The antibody Fv considered here covers a patch on glutaredoxin from Endozoicomonas montiporae that centres on a helix, where leucines and tyrosines lie among acidic residues, and extends onto neighbouring loops. Every structure described, and every gain, loss or lack of change in binding, is estimated by computation rather than measured.

Target: MRITMVKKRMADGLHCKKCIDVQKRLEESGFVSRITHFADYVENDAGSEGALLADYYQVDKAPFFIVEEEGKEARIYTIYFKLVKDVLEKTAA

Starting design: VH: QVQLVESGGGVVQPGRSLRLSCAASGFTISSYDMHWVRQTPDRGLEWVAIIRFLGSRKFYADSVKGRFTISRDNYKNTLYLQMNSLRAEDTAVYFCARPLLGAIPFSAMKYWGQGTLVTVSS VL: DIQMTQSPSTLSASVGDRVTITCRASQSVYDYLAWYQQKPGKAPKLLIYKNEPDDTGVPSRFSGSGSGTEFTLTISGLQPDDFVTYYCLQVFRGNTFGQGTKVEIK

Predicted structure:
């Protein structure tokens, strides 16, 4: 299982407020090690990795998560609580 | 087993149209991004178009934008390339291709058809 | 648009030689790069993706390395079937092939 977290990076170089808050929740819950890859959606850079991922999956929110499992369609989570309930609590690291 | 078979190539005059078909078997075409790639001896491989499985969004090389249209028929499990306003430089062998992995971006093209020749000449 | 510059265009070598083919990207493609082999009259065959050989029994003499803007395909111990054409492909932002490298017998 691979889990990518896409965070928006603002023009000032800082991550968006919601991205920081969700990152903190991941760290406090001990789930941050379950994230296998981090990608930045760089504001005003449509060629950034996170921007290309957001475009591919047609996601207009940040942060979001991409959950990939062999032989299955990718699952997109824009709500941290749903990621925890549907994926993180139900699967061992 | 995954198979792709192109058809519809031939000799056409400049300014005319041609439609290529790519029959897919061994997988469901709507579950994958699908590509067209063309090749000439002097220019090598050139990516032409993609239709993404999500939303059936379509993207084209600059050299063919506004002239070519990629599409698919999920019932027939077939990919198409409609080529309008053909030019001499469109002469090539045309391949359809499927990515290694479905439902993810940044995937390499793994499965290819045999190719179909399009010749645009007076 | 990401440009791919592949070198050399033609490479002369003998059976048993170790050869390298290089691709350079105009901007970082991270590791989202593929290498293809193409025999005359055939479709391209995927050899290497993200520096790992494809599952179709790619011989161990083929290896890929690099990231960012510089990538190398290495063939250690050329065999008679390897005297064909090779292409790189970046898949990070759109899809761009290198110009190809024809490996010829010396």
């Amino acid at each position: 299982m691979r889990i990518t977290m896409v965070k928006k990076r603002m023009a000032d170089g800082l991550h968006c407020k919601k991205c920081i808050d969700v990152q903190k929740r991941l760290e406090e819950s001990g789930f941050v090690s379950r994230i296998t890859h981090f990608a930045d959606y760089v504001e005003n850079d449509a060629g950034s990795e996170g921007a290309l991922l957001a475009d591919y999956y047609q996601v207009d929110k940040a942060p979001f998560f991409i959950v990939e499992e062999e032989g299955k369609e990718a699952r997109i989570y824009t709500i941290y609580f749903k990621l925890v309930k549907d994926v993180l609590e139900k699967t061992a690291a | 087993q995954v198979q792709l078979v192109e058809s519809g190539g031939g000799v056409v005059q400049p300014g005319r149209s041609l439609r290529l078909s790519c029959a897919a078997s061994g997988f469901t075409i709507s579950s994958y991004d699908m590509h067209w790639v063309r090749q000439t001896p002097d220019r090598g491989l050139e990516w032409v178009a993609i239709i993404r499985f999500l939303g059936s969004r379509k993207f084209y090389a600059d050299s063919v934008k506004g002239r070519f249209t990629i599409s698919r028929d999920n019932y027939k499990n077939t990919l198409y390339l409609q080529m309008n306003s053909l030019r001499a430089e469109d002469t090539a062998v045309y391949f359809c291709a499927r990515p290694l992995l479905g439902a993810i971006p940044f995937s390499a093209m793994k499965y290819w058809g045999q190719g179909t020749l399009v010749t645009v000449s007076s | 648009d990401i440009q791919m510059t592949q070198s050399p265009s033609t490479l002369s070598a003998s059976v048993g030689d170790r050869v390298t083919i290089t691709c350079r990207a105009s901007q970082s493609v991270y590791d989202y790069l593929a290498w293809y082999q193409q025999k005359p009259g055939k479709a391209p065959k995927l050899l290497i993706y993200k520096n790992e050989p494809d599952d179709t029994g790619v011989p161990s003499r083929f290896s890929g390395s690099g990231s960012g803007t510089e990538f190398t395909l290495t063939i250690s111990g050329l065999q008679p079937d390897d005297f064909v054409t090779y292409y790189c492909l970046q898949v990070f932002r759109g899809n761009t092939f290198g110009q190809g490298t024809k490996v010829e017998i010396k």

Numbering is sequential along each chain and follows no antibody scheme. Binder residues carry the prefix VH or VL, and residues without one belong to the target.

In the starting design, VH D33 hydrogen-bonds to Y56, while VH R52 and VH R57 form salt bridges with D55. CDR-H3 lays VH P105 against Y56 and Y57, and VH F106 against L52 and L53. The light chain meets G47, E49 and L52. Each step mutates the incumbent, meaning the best design so far, and is judged against it.

The first step, VL Y30K in CDR-L1, is predicted to be damaging. The tyrosine only grazes E49, whereas the lysine lies against it and forms a salt bridge; elsewhere, VH L54 loses contact with Y56. An exposed salt bridge may not repay the cost of stripping water from its charges. The starting design remains the incumbent.

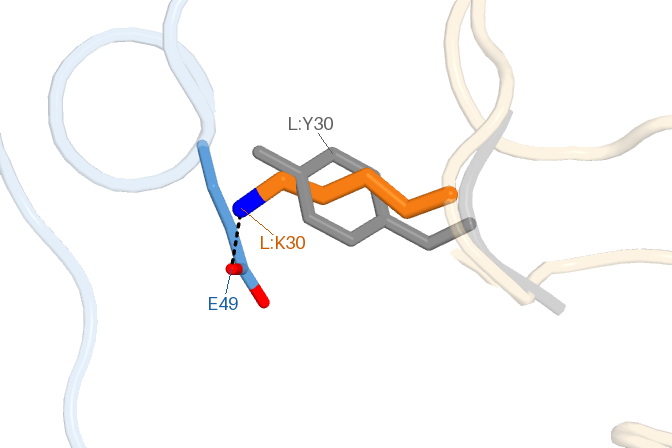
VL Y30K is shown beside target E49, with the old side chain in gray, the new one in orange and the target in blue. Each close-up shows one of several predicted models, with close polar atoms joined by dashes; the text counts only contacts that most of the models share.

VH A103S, in CDR-H3, leaves predicted affinity essentially unchanged. Both residues hydrogen-bond to Y57 through their backbone, but serine exchanges alanine's packing against E73 for a hydrogen bond to the backbone of A74. VL Y30 also settles against E49 as VH L54 leaves Y56. Gains and losses appear to cancel, and the mutation is not adopted.

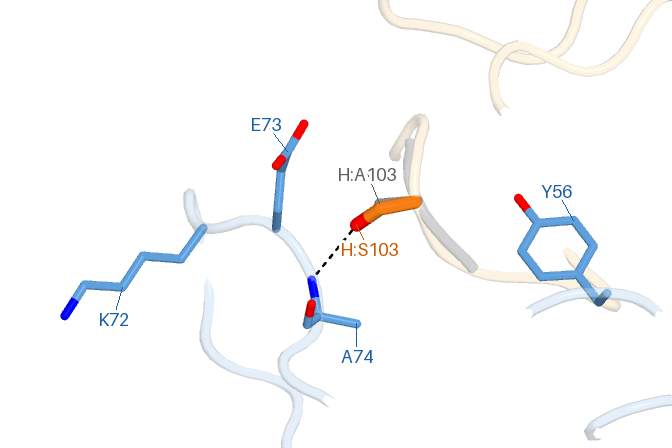
VH A103S is shown with target Y56, K72, E73 and A74.

With VH G102P, one position earlier, predicted binding is stronger. Glycine has no stable contact with the target, and proline only brushes K72, E73 and A74, while VH L54 trades Y56 for Q58. Such light contact hardly accounts for the gain, so replacing a flexible glycine may help by steadying the loop. This design becomes the incumbent.

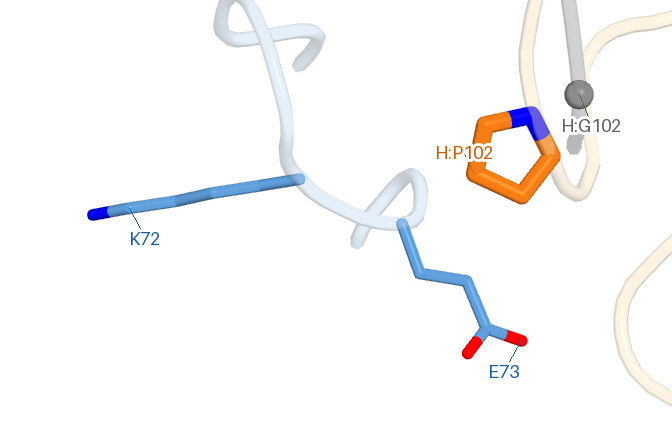
VH G102P is shown next to target K72 and E73.

The next step is VH D33Q in CDR-H1, and predicted affinity decreases sharply. Aspartate both touches Y56 and hydrogen-bonds to it; with glutamine, the complex cannot be modelled reliably, so no new contacts can be described. The site plausibly depends on the short reach or the charge of the carboxylate, and the aspartate stays.

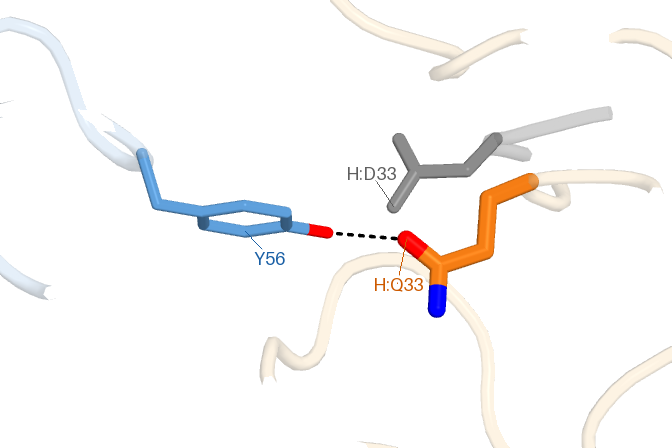
VH D33Q is shown beside target Y56.

Combining mutations in CDR-H2 and CDR-H3, VH L54E/P105K makes predicted binding weaker. The leucine rests against Y57 and Q58, but the glutamate finds no lasting partner. The lysine preserves proline's contacts with Y56 and Y57, reaches L53 and bonds to Y57 through its backbone. Farther away, VH F106 gains E49, VL R93 loses G47, and VL D55 comes close to the similarly charged E70. Lost nonpolar packing and charge repulsion may outweigh the additions, although neither mutation can be blamed individually. Both are discarded.

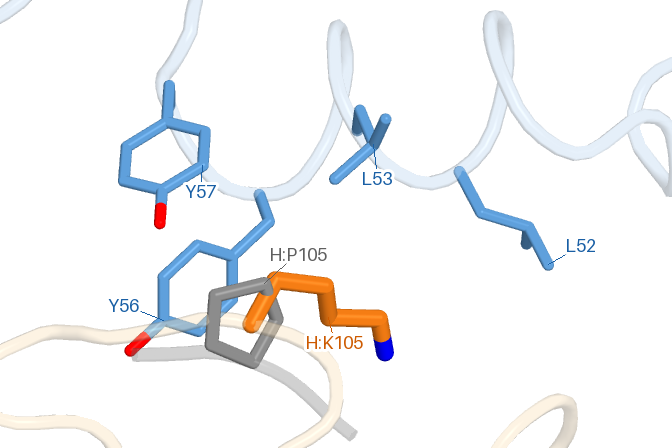
VH P105K is shown among target L52, L53, Y56 and Y57.

VH P105F, made alone, is predicted to be severely damaging. Proline fits against Y56 and Y57, whereas the phenylalanine variant has no dependable placement on the target. A large, stiff ring may crowd the tyrosines in a way that flexible lysine can avoid, and the loop also loses proline's backbone constraint. The incumbent stands.

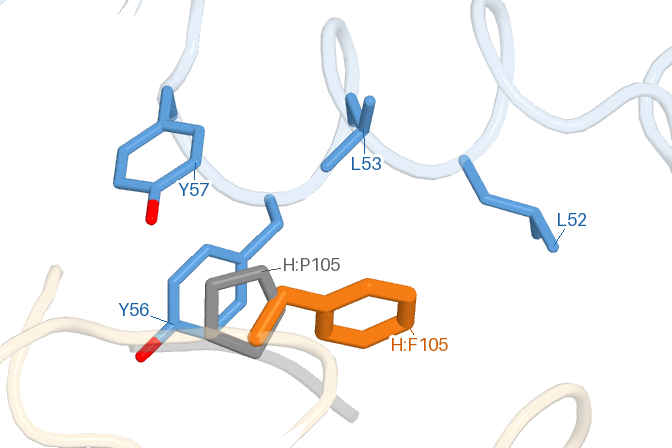
VH P105F is shown with target L52, L53, Y56 and Y57.

After VH R57L in CDR-H2, predicted binding is much weaker. Arginine holds D55 by a salt bridge to its side chain and a hydrogen bond to its backbone, and a leucine side chain can supply neither. No trustworthy bound structure emerges, which suggests that VH R52 is not enough to secure this acidic site. The arginine is retained.

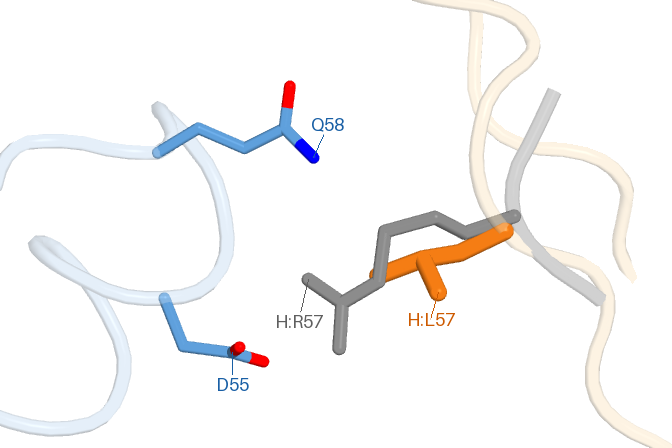
VH R57L is shown near target D55 and Q58.

Back in CDR-H3, VH F106I brings a large decrease in predicted affinity. Phenylalanine covers L52 and L53, a nonpolar stretch of the helix, while the position of the mutant on the target is too uncertain to interpret. Isoleucine is also hydrophobic, but its shorter, branched side chain probably cannot span the leucines as the ring does. The mutation is rejected.

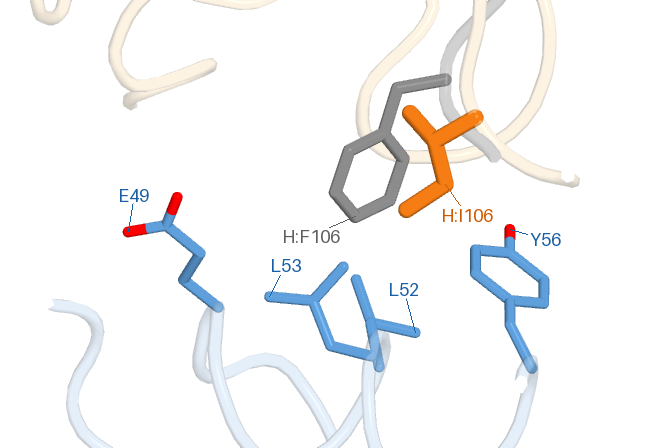
VH F106I is shown with target E49, L52, L53 and Y56.

VH L101Q/A103S, in the same loop, is predicted to be advantageous. Where leucine has no persistent contact, glutamine hydrogen-bonds to the backbone of G71. Serine again bonds to the backbone of A74, this time keeping both the E73 packing and the bond to Y57. Around them, VH P102 closes on G71 and K72 and VH S31 gains a hydrogen bond to E73, though VL R93 lets go of G47.

Uncharged polar side chains seem well suited to this target loop, whose backbone offers hydrogen-bond partners. The serine alone is neutral, but that step precedes VH G102P, so the gain could come from either mutation or from the residues acting together. Both mutations enter the incumbent.

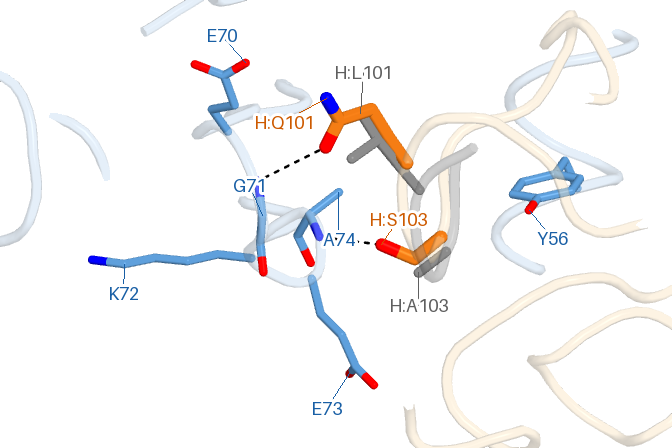
VH L101Q/A103S is shown with target Y56 and the stretch from E70 to A74.

With VH L54I/P102E, predicted affinity holds roughly level. Isoleucine keeps leucine's contacts with Y57 and Q58 and adds Y56. Glutamate gives up proline's packing against G71 and K72 but stays on E73 and hydrogen-bonds to its backbone. The hydrogen bonds from VH S31 and VH Q101 disappear, VH F53 shifts from Y56 to E73, and the light chain gains contact with E49 and G47. This looks like an even exchange, and it hints that proline is not the only workable replacement for the original glycine. The pair is not carried forward.

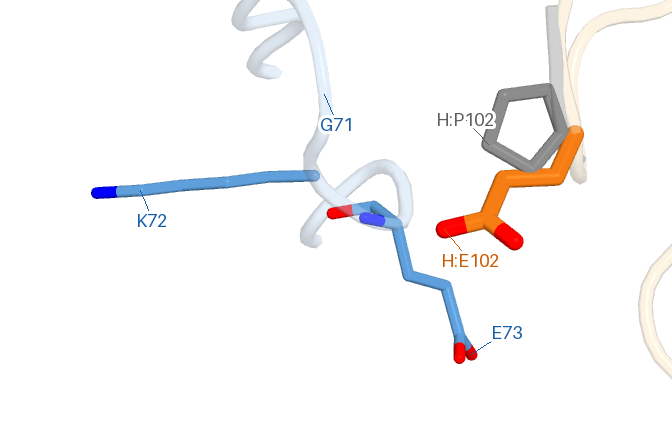
VH P102E is shown beside target G71, K72 and E73.

For VH D33Q/R57Q, predicted binding is far weaker. The mutations remove the charged groups that engage Y56 and D55, and the model yields no credible complex. Since VH D33Q is highly damaging by itself, this step cannot reveal whether glutamine could stand in for the arginine. Neither mutation is kept.

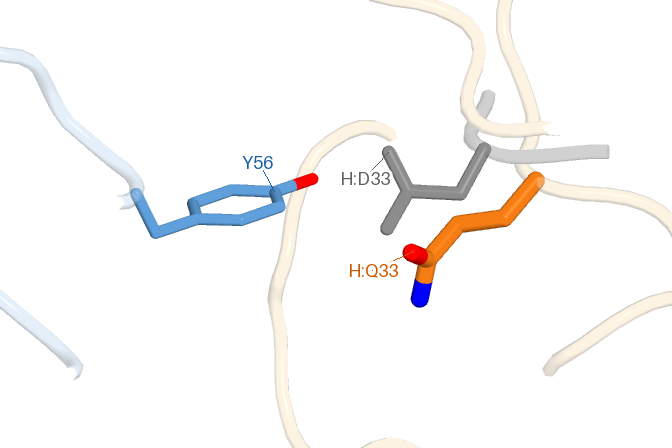
VH D33Q, one mutation of the pair, is shown beside target Y56.

The following step returns to CDR-L1 with VL Y30L, and predicted affinity increases. Leucine sits against E49, which tyrosine only skims, and VH S31 adds packing against E73. Lysine also reaches E49 in an earlier background yet fares worse, so contact alone is an unlikely explanation. A compact, uncharged side chain may cover the aliphatic part of the glutamate at a lower desolvation cost. The incumbent now includes this leucine.

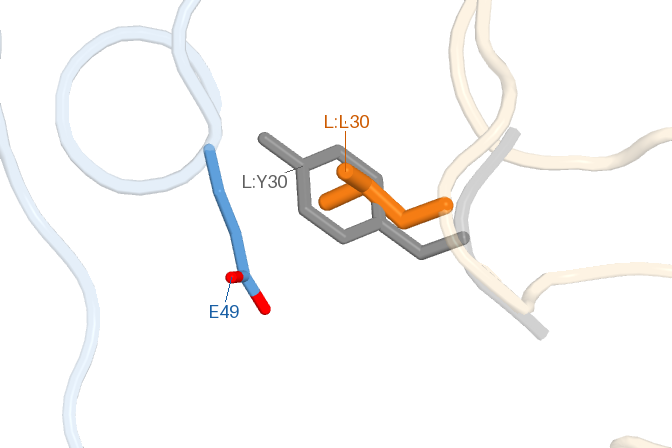
VL Y30L is shown next to target E49.

VH I104T/VL D31E is predicted to be tolerated. In CDR-H3, threonine replaces isoleucine's packing against E68 with a hydrogen bond to it, and its backbone bonds to Y56. In CDR-L1, neither aspartate nor glutamate keeps steady contact with the target. The polar bonds may simply offset the lost packing, and the incumbent is unchanged.

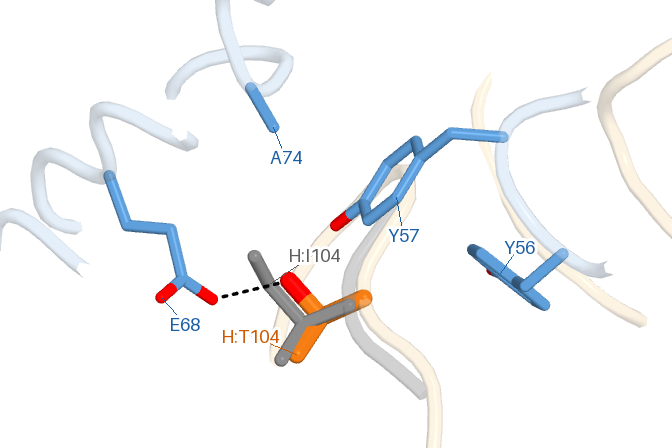
VH I104T is shown with target Y56, Y57, E68 and A74.

VL D31E/E52S, spanning CDR-L1 and CDR-L2, makes little difference to predicted binding. Neither position has a stable partner on the target before or after mutation, which probably explains the indifference. The pair is set aside.

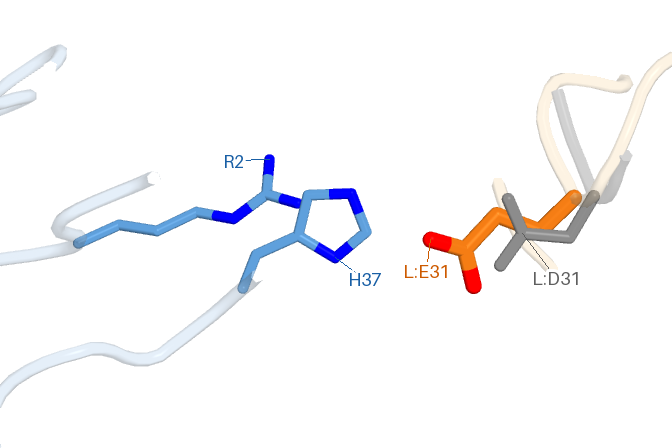
VL D31E is shown with target R2 and H37.

Under VH I104T/VL N95Y, predicted affinity stays about the same. Threonine again trades packing against E68 for hydrogen bonds to E68 and Y56. The CDR-L3 tyrosine, despite its bulk, engages the target no more steadily than the asparagine does, and seems to add nothing. These mutations are not adopted.

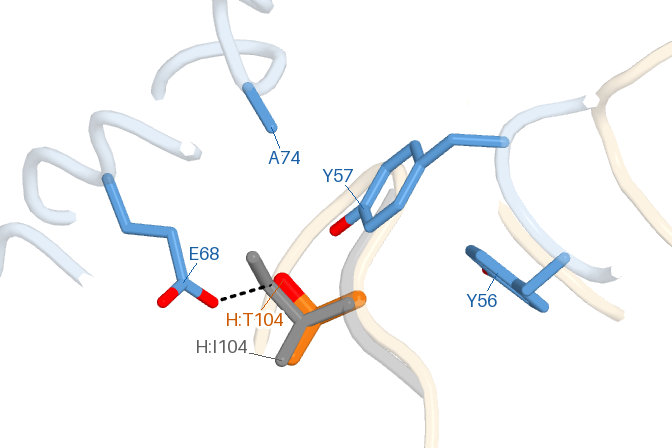
VH I104T is shown in this variant among target Y56, Y57, E68 and A74.

The best design overall therefore carries VH L101Q/G102P/A103S and VL Y30L. Its predicted binding is much stronger than that of the starting design, and its interface is modelled with confidence.

Final design: VH: QVQLVESGGGVVQPGRSLRLSCAASGFTISSYDMHWVRQTPDRGLEWVAIIRFLGSRKFYADSVKGRFTISRDNYKNTLYLQMNSLRAEDTAVYFCARPLQPSIPFSAMKYWGQGTLVTVSS VL: DIQMTQSPSTLSASVGDRVTITCRASQSVLDYLAWYQQKPGKAPKLLIYKNEPDDTGVPSRFSGSGSGTEFTLTISGLQPDDFVTYYCLQVFRGNTFGQGTKVEIK

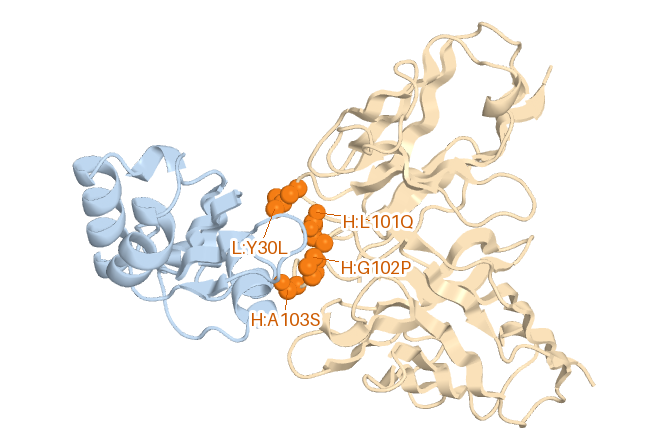
The final complex is shown with the target in pale blue, the binder in pale orange and the side chains of VH L101Q/G102P/A103S and VL Y30L as orange spheres.

The predictions favor a binder anchored on the helix, with aspartate at VH 33 for Y56, arginines at VH 52 and VH 57 for D55, compact proline at VH 105 against Y56 and Y57, and an aromatic ring at VH 106 over L52 and L53. Around this core they favor aliphatic side chains at VH 54 and VL 30, and glutamine, proline and serine at VH 101 to 103 to meet the target loop from G71 to A74. VH 104 appears to accept either isoleucine or threonine. The predictions argue against neutralizing VH 33 or VH 57, placing a bulky ring at VH 105, shrinking VH 106, or putting lysine at VL 30 merely because E49 offers an opposite charge.